The target is a NUDIX domain-containing protein from Pseudohoeflea.

Target sequence: MNTETPRAVSAIVRRGEHYLLVLRANPPARNMYAFPGGRVDPNEDAKTAAMRELAEETGIIATEARAYATYDLTADRQADEPHYHLTVFEVTEPGTVEPVAMDDAAALGWFRISETGKLSMPASMHACFAKLAAGRV

Starting binder sequence: SAKSNREMEGFIQGLRYIFRDYLEAKADGAKPEYVQFIKGVIKRVMGKMDAKVRNEDISQANQDEYYRLKAEALAAMA

In silico complex, binder last:
Amino acid sequence: MNTETPRAVSAIVRRGEHYLLVLRANPPARNMYAFPGGRVDPNEDAKTAAMRELAEETGIIATEARAYATYDLTADRQADEPHYHLTVFEVTEPGTVEPVAMDDAAALGWFRISETGKLSMPASMHACFAKLAAGRV
Amino acid sequence: SAKSNREMEGFIQGLRYIFRDYLEAKADGAKPEYVQFIKGVIKRVMGKMDAKVRNEDISQANQDEYYRLKAEALAAMA
């Protein structure tokens, strides 16, 4: 009996000291910030999905993406609902486009790591920023 | 609604940027896989915008601008 864990992706866009976050437009996580991202489509590889979701949500076309971190996410502790694997990619992009909120993004913002502590974010975002902060030391 | 039209305006501006990147990639002789990736994004974005026009109350001004841009993109990608 084969079931596949749903796969999700997100894209880290960094310009200088700032990281691009999108404000989620819809419940249940309305008014939470995250990296641009979404689900991987059938027969789509994770890298392509991260670049596609970035473009669909912000208008930024990346030229390259590299896997940065992975997180196993669950809806609850009982794991009786699907949980999904999140792969976070760092992207390379030209830096010439001012991103626009598209699709499920209510707004965009550029944040330094030090500014993220006051934001409402999912647990994986806090973990990822902790990893980013450690690497920048 | 005002929300639907704000969202549609974001899609229109995003599509303009993505289409510009498509044209630049072609002009620069970028790898076919990369050009095809951007073309795929344009098609997916247009599909979502088509759905918004069908299912939501999108202003005539936004419809006209979208369909003008869509016609340009389809012609360039043919």
């Amino acid at each position: 009996m084969n079931t596949e864990t749903p796969r999700a992706v997100s894209a880290i866009v960094r310009r200088g000291e700032h990281y691009l976050l999108v404000l989620r437009a819809n419940p249940p996580a309305r008014n939470m910030y995250a990296f641009p991202g979404g689900r991987v489509d059938p027969n789509e590889d994770a890298k392509t999905a991260a670049m596609r979701e970035l473009a669909e949500e912000t208008g930024i076309i990346a030229t390259e993406a590299r896997a940065y971190a992975t997180y196993d996410l669950t809806a609850d502790r009982q794991a009786d609902e699907p949980h999904y694997h999140l792969t976070v990619f760092e992207v390379t992009e030209p830096g010439t486009v001012e991103p626009v909120a598209m699709d499920d993004a209510a707004a965009l913002g550029w944040f330094r790591i030090s500014e993220t502590g006051k934001l409402s974010m999912p647990a994986s975002m806090h973990a990822c920023f902790a990893k980013l902060a450690a690497g920048r030391v | 609604s005002a929300k639907s039209n704000r969202e549609m305006e974001g899609f229109i501006q995003g599509l303009r940027y993505i289409f510009r990147d498509y044209l630049e990639a072609k002009a620069d002789g970028a790898k076919p896989e990369y050009v095809q990736f951007i073309k795929g994004v344009i098609k997916r974005v247009m599909g979502k915008m088509d759905a918004k026009v069908r299912n939501e109350d999108i202003s005539q001004a936004n419809q006209d601008e979208y369909y003008r841009l869509k016609a340009e993109a389809l012609a360039a990608m043919a």

None of these binders has been made or tested, so every structure and every effect on binding is a prediction.

Changing the binder's isoleucine 38 to leucine is likely a major setback. Ile38, on the second helix, rests against Ile61 in a target loop, and the mutant has no reliable bound pose. Leucine is equally large and hydrophobic but branches farther from the backbone, which suggests that shape matters here. The starting design remains the baseline.

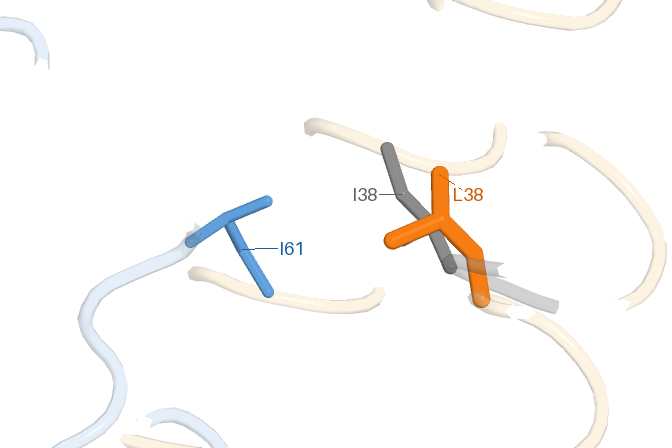
Isoleucine 38 to leucine beside target Ile61, with the old side chain gray, the new one orange and the target blue. Throughout, dashed lines are the polar contacts of just the one model drawn; a bond that most other predictions lack is treated as absent in the text.

The next mutant combines phenylalanine 11 to lysine, tyrosine 34 to glutamate and isoleucine 38 to phenylalanine, and its engagement with the target likely fades sharply. In the baseline, Phe11 on the first helix covers target Met102 and Asp103. Binder Tyr34 lies against target Ile61 and Thr63 and hydrogen bonds to the Ala62 backbone. The model cannot place the mutant with confidence. Charges replacing rings and extra bulk at position 38 are all plausible causes.

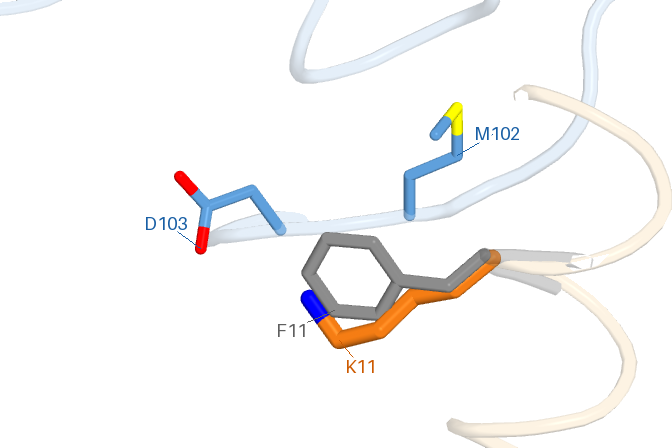
Phenylalanine 11 to lysine, with target Met102 and Asp103.

For the mutant with tyrosine 17 to glutamate, valine 41 to isoleucine and arginine 44 to glutamate, predicted affinity declines steeply. Binder Tyr17 normally leans on target Val97, and binder Val41 on target Arg52 and Ala55. The binder's Arg44 forms salt bridges with target Asp41 and Glu56. No convincing complex emerges. Putting a negative charge beside those acids is an obvious suspect, though this mutant cannot separate the edits.

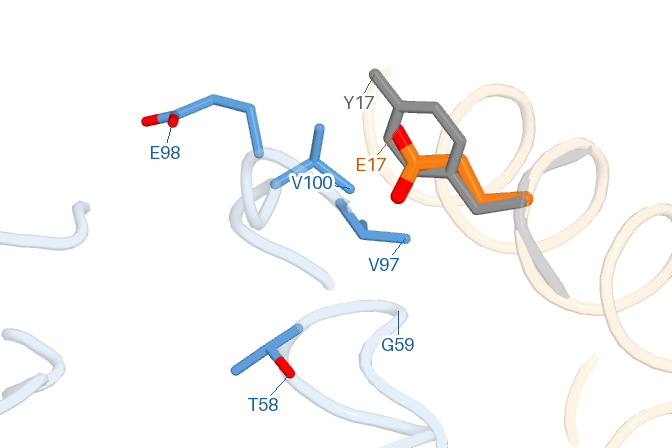
Tyrosine 17 to glutamate, overlaid on the baseline pose near target Val97, Glu98 and Val100.

With arginine 20 to lysine, arginine 44 to glutamine and lysine 48 to alanine, predicted binding weakens greatly. Binder Arg20 only grazes target Thr96 and Val97, whereas binder Lys48 pairs with target Glu56 and Asp103. The edits at 44 and 48 together strip the positive charges facing this acidic patch, which may be why the mutant finds no dependable pose.

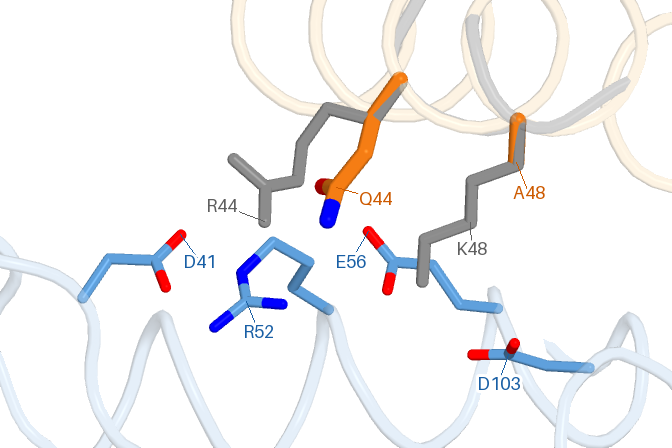
Arginine 44 to glutamine and lysine 48 to alanine, overlaid on the baseline pose with target Asp41, Arg52, Glu56 and Asp103.

Combining leucine 15 to isoleucine, isoleucine 18 to valine and arginine 44 to lysine is likely a large step backward. In the baseline, Leu15 just brushes target Met102, and Ile18 sits against target Gly59 and Ile61. Each edit is conservative, yet the pose becomes uncertain. Valine may leave a gap, or lysine may fail to bridge the acids as arginine's broad guanidinium group does.

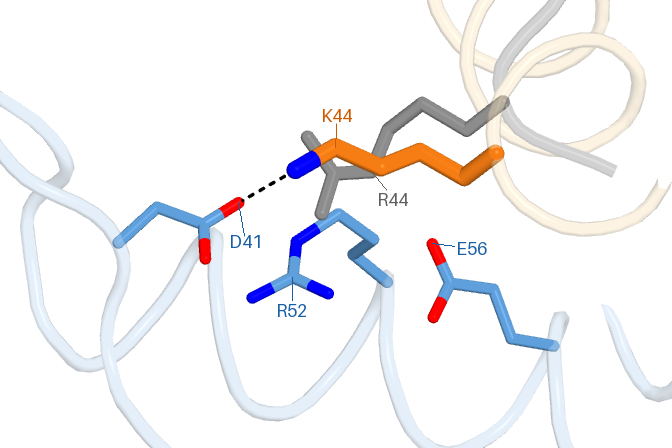
Arginine 44 to lysine, with target Asp41, Arg52 and Glu56.

When phenylalanine 37 changes to tyrosine, engagement with the target likely drops a long way. Binder Phe37 lies across Thr48, Met51 and Arg52 on a target helix. Tyrosine keeps the Met51 contact and hydrogen bonds to that residue's backbone, but it loses Thr48 and Arg52, and the binder shifts. Accommodating a polar tip seems to cost more in packing than the new bond returns.

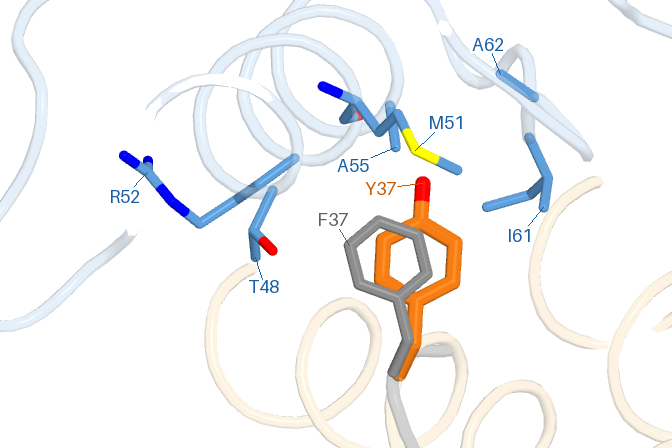
Phenylalanine 37 to tyrosine, with target Thr48, Met51, Arg52 and Ala55.

For tyrosine 17 to phenylalanine, arginine 44 to histidine and lysine 48 to tyrosine together, computed affinity falls heavily. The mutant's position on the target is unresolved. Position 17 keeps a ring that could meet target Val97, but largely uncharged rings at 44 and 48 are probably poor partners for the target's carboxylates.

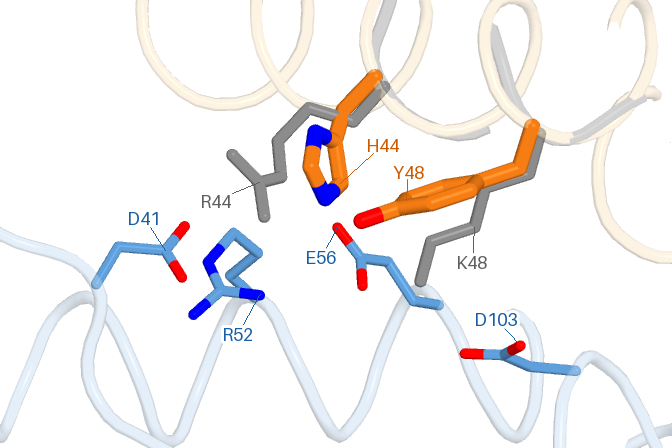
Lysine 48 to tyrosine and arginine 44 to histidine, overlaid on the baseline pose with target Asp41, Glu56 and Asp103.

With arginine 44 to glutamate alone, modelled binding is far weaker. Binder Arg44 lies close to the like-charged target Arg52, so an acid might seem attractive here. However, the mutant yields no trustworthy pose, suggesting that target Asp41 and Glu56 dictate the preferred charge. This edit is sufficient for a loss like that of the earlier combination containing it.

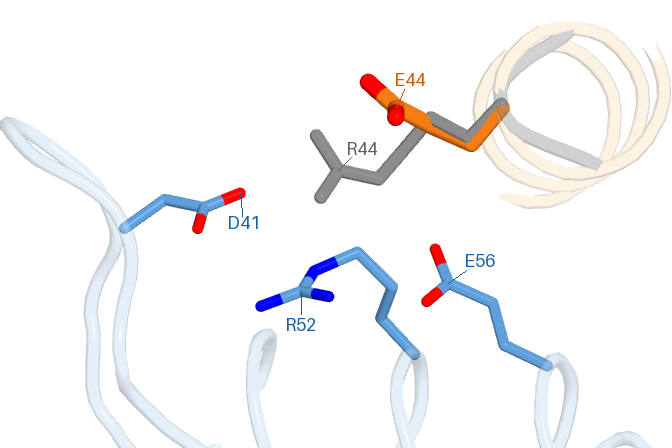
Arginine 44 to glutamate, overlaid on the baseline pose with target Asp41, Arg52 and Glu56.

The combination of leucine 15 to phenylalanine, tyrosine 34 to histidine and phenylalanine 37 to tyrosine is likely a severe setback. The edits add bulk near target Met102 and alter the rings facing target Ile61 and Met51, leaving no well-defined complex. Because tyrosine at 37 is already costly alone, the result says little about the other edits.

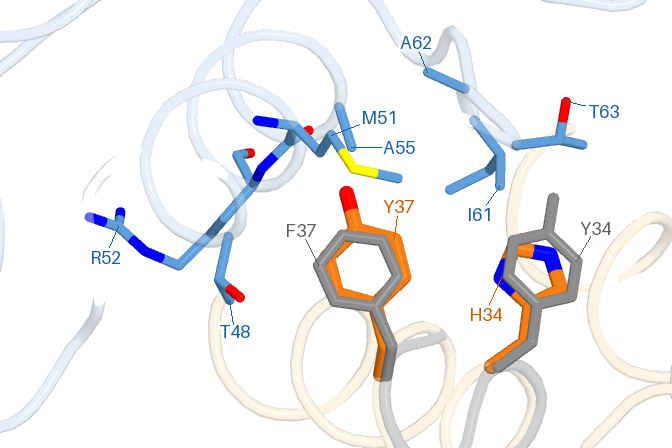
Phenylalanine 37 to tyrosine and tyrosine 34 to histidine, with target Met51, Ile61, Ala62 and Thr63.

With glycine 10 changed to asparagine, engagement with the target likely intensifies greatly. Binder Gly10, on the first helix, has no side chain and only skims the target loop at Val100, Ala101 and Met102. Asparagine reaches Val100 and hydrogen bonds to the Ala101 backbone. Loops often leave backbone groups available to a short amide, and this one appears to gain a partner without sacrificing existing packing. This mutant becomes the baseline.

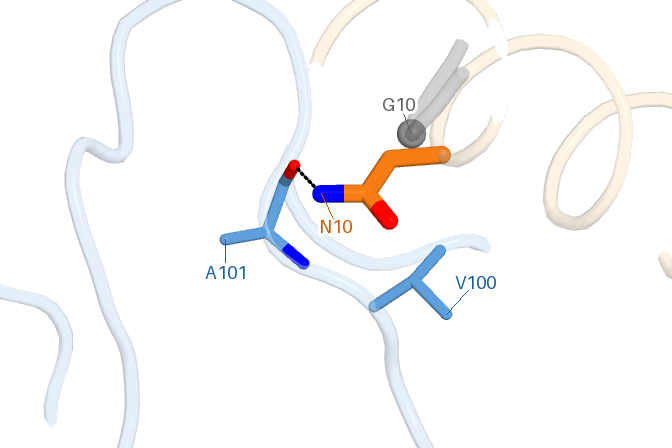
Glycine 10 to asparagine, with target Val100 and Ala101.

For the phenylalanine 11 to aspartate mutant, predicted affinity declines. The binder's ring covers target Met102 and Asp103, while aspartate hardly reaches either. The short acid probably leaves the methionine exposed and may also repel Asp103.

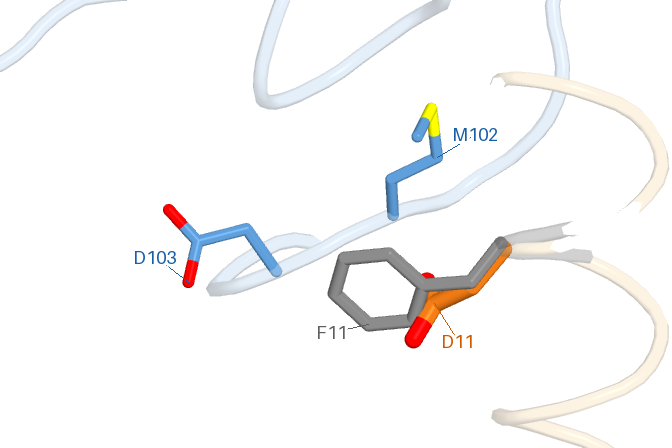
Phenylalanine 11 to aspartate, with target Met102 and Asp103.

With phenylalanine 11 to leucine, tyrosine 17 to isoleucine and phenylalanine 37 to arginine, predicted binding weakens sharply. Binder Leu11 retains target Met102 but not Asp103, and binder Ile17 still meets target Val97. Binder Arg37 keeps target Met51 and hydrogen bonds to the Ala62 backbone, but gives up Thr48 and Arg52. Elsewhere, binder Asp21 leaves target Ile61, and binder Tyr34 loses its bond to Ala62. No single edit can be blamed, although a new hydrogen bond at 37 again accompanies reduced packing.

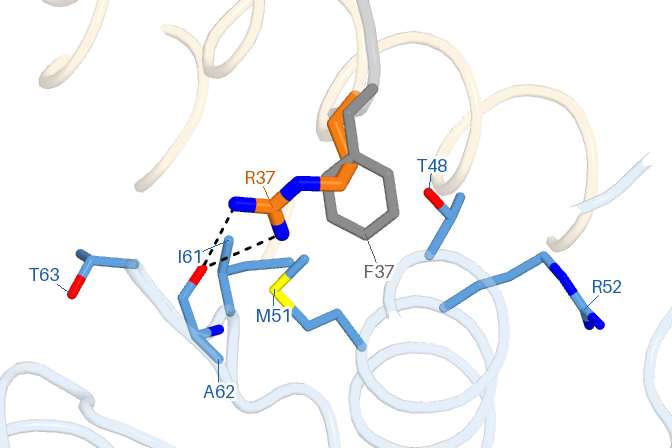
Phenylalanine 37 to arginine, with target Thr48, Met51, Arg52 and Ala62.

Making tyrosine 17 to phenylalanine, isoleucine 18 to leucine and arginine 44 to leucine together is likely much worse. The model settles on no clear pose. Leucine at 44 could mimic arginine's packing against target Arg52 and Glu56 but cannot form salt bridges. The edits facing target Val97 and Ile61 may contribute as well.

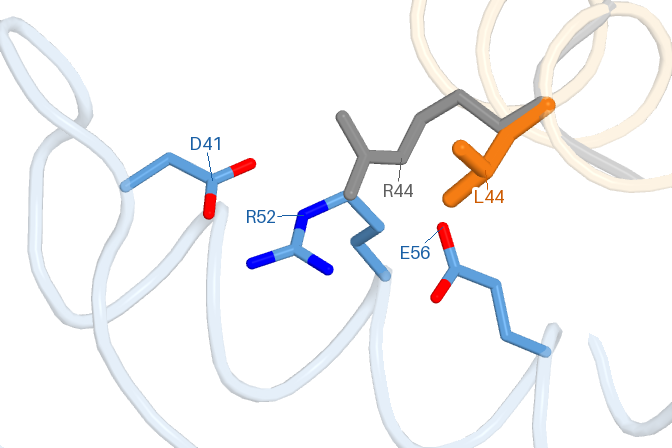
Arginine 44 to leucine, overlaid on the baseline pose with target Asp41, Arg52 and Glu56.

A mutant carrying tyrosine 34 to phenylalanine, glycine 47 to aspartate and valine 53 to isoleucine likely engages the target more strongly. Binder Phe34 stays against target Ile61 and Thr63 without the hydrogen bond to Ala62, so that bond appears dispensable. Binder positions 47 and 53 make no lasting target contact before or after. They might stabilize the second helix, but the contacts do not explain the gain or assign it to one edit. All three edits enter the baseline.

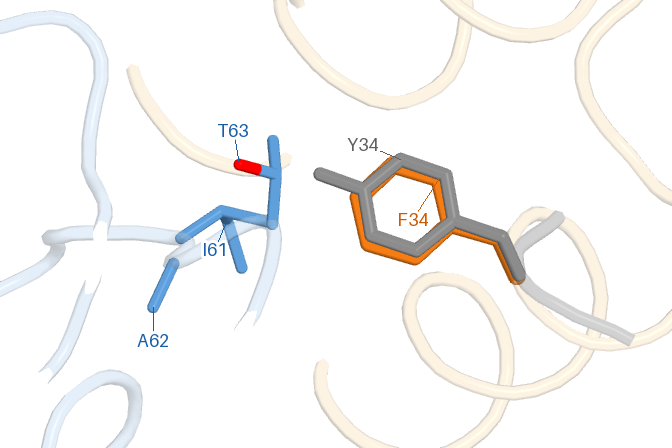
Tyrosine 34 to phenylalanine, with target Ile61, Ala62 and Thr63.

For lysine 48 to tyrosine alone, computed affinity drops steeply. Tyrosine cannot replace the binder lysine's salt bridges to target Glu56 and Asp103, and the mutant lacks a credible pose. Binder Arg44 is still present, so its charge is apparently not enough, although the ring's bulk could also interfere.

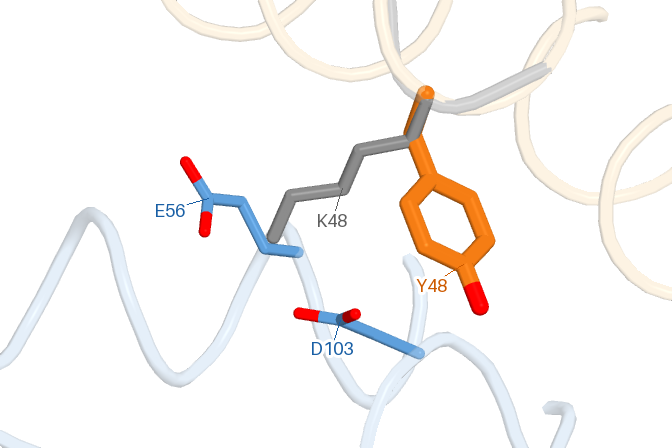
Lysine 48 to tyrosine, overlaid on the baseline pose with target Glu56 and Asp103.

With isoleucine 38 to tryptophan, modelled binding weakens drastically. A large indole replaces the compact side chain against target Ile61, and no reliable complex forms in the model. Taken with the leucine mutant, this suggests a site that needs isoleucine's particular shape, with hydrophobicity alone being insufficient.

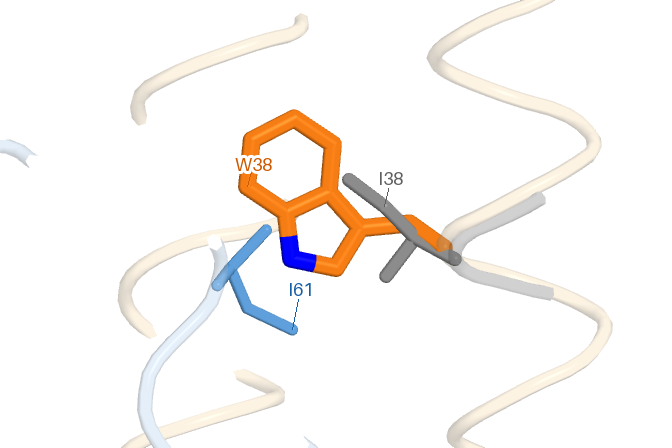
Isoleucine 38 to tryptophan, with target Ile61.

Phenylalanine 34 to histidine is likely a wash. Binder His34 keeps the contact with Thr63 on a target strand but lets go of Ile61. A smaller, more polar ring seems tolerable here, perhaps because binder Ile18 and Ile38 also cover Ile61. The baseline keeps phenylalanine.

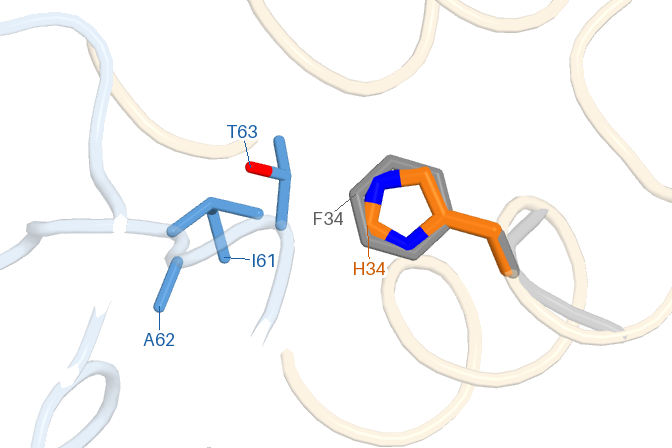
Phenylalanine 34 to histidine, with target Ile61, Ala62 and Thr63.

The isoleucine 18 to leucine mutant's engagement with the target likely fades severely. Leucine still touches target Gly59 and Ile61, but binder Phe34 loses target Thr63, and binder Val45 loses target Met102. The different branching may disturb how the second helix sits, so an edit that preserves its own contacts can still cost others.

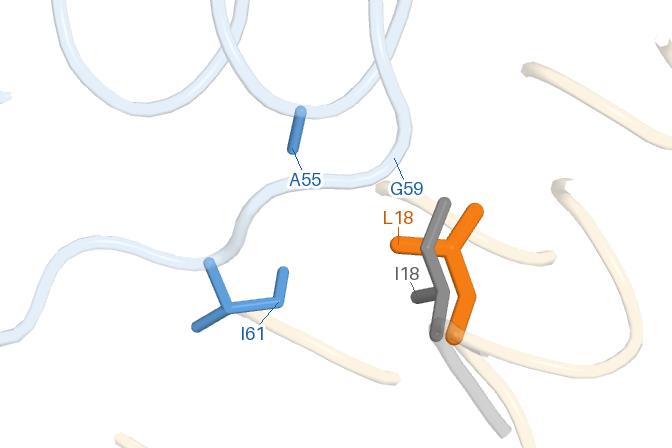
Isoleucine 18 to leucine, with target Ala55, Gly59 and Ile61.

The best design overall carries glycine 10 to asparagine, tyrosine 34 to phenylalanine, glycine 47 to aspartate and valine 53 to isoleucine. It is predicted to bind far better than the starting design, with a confidently modelled interface.

Final binder sequence: SAKSNREMENFIQGLRYIFRDYLEAKADGAKPEFVQFIKGVIKRVMDKMDAKIRNEDISQANQDEYYRLKAEALAAMA

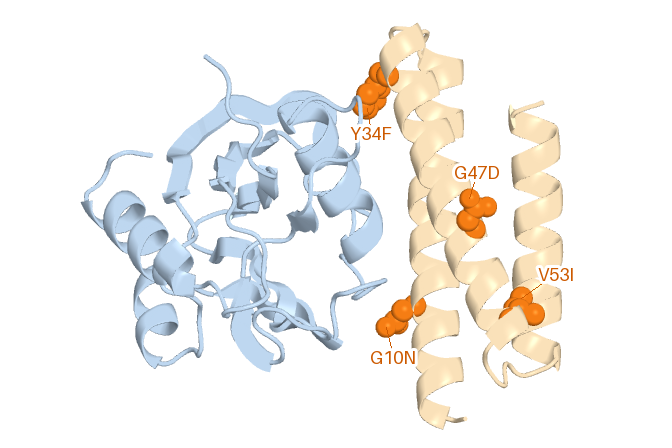
The final complex, with the target pale blue, the binder pale orange and the side chains that differ from the start as orange spheres.

The predictions favor a binder that pairs closely fitted hydrophobic packing with positive charge. Around target Gly59 and Ile61, they favor isoleucine at binder positions 18 and 38, where even leucine is costly. Binder position 37 is best served by phenylalanine across target Thr48, Met51 and Arg52. The acidic patch of target Asp41, Glu56 and Asp103 calls for binder Arg44 and Lys48.

Along the target loop from Val100 to Asp103, the predictions favor asparagine at binder position 10 to bond with the backbone, and phenylalanine at 11 to cover Met102. Position 34 accepts phenylalanine, histidine or tyrosine against target Thr63. Binder Gln13, Tyr17, Asp21, Val41 and Val45 complete the interface, but none is edited alone, so their preferences remain open.

The changes to avoid are acids at binder positions 11 and 44, loss of positive charge at 44 or 48, reshaped or enlarged side chains at 18 and 38, and polar replacements at 37 that trade packing for a hydrogen bond.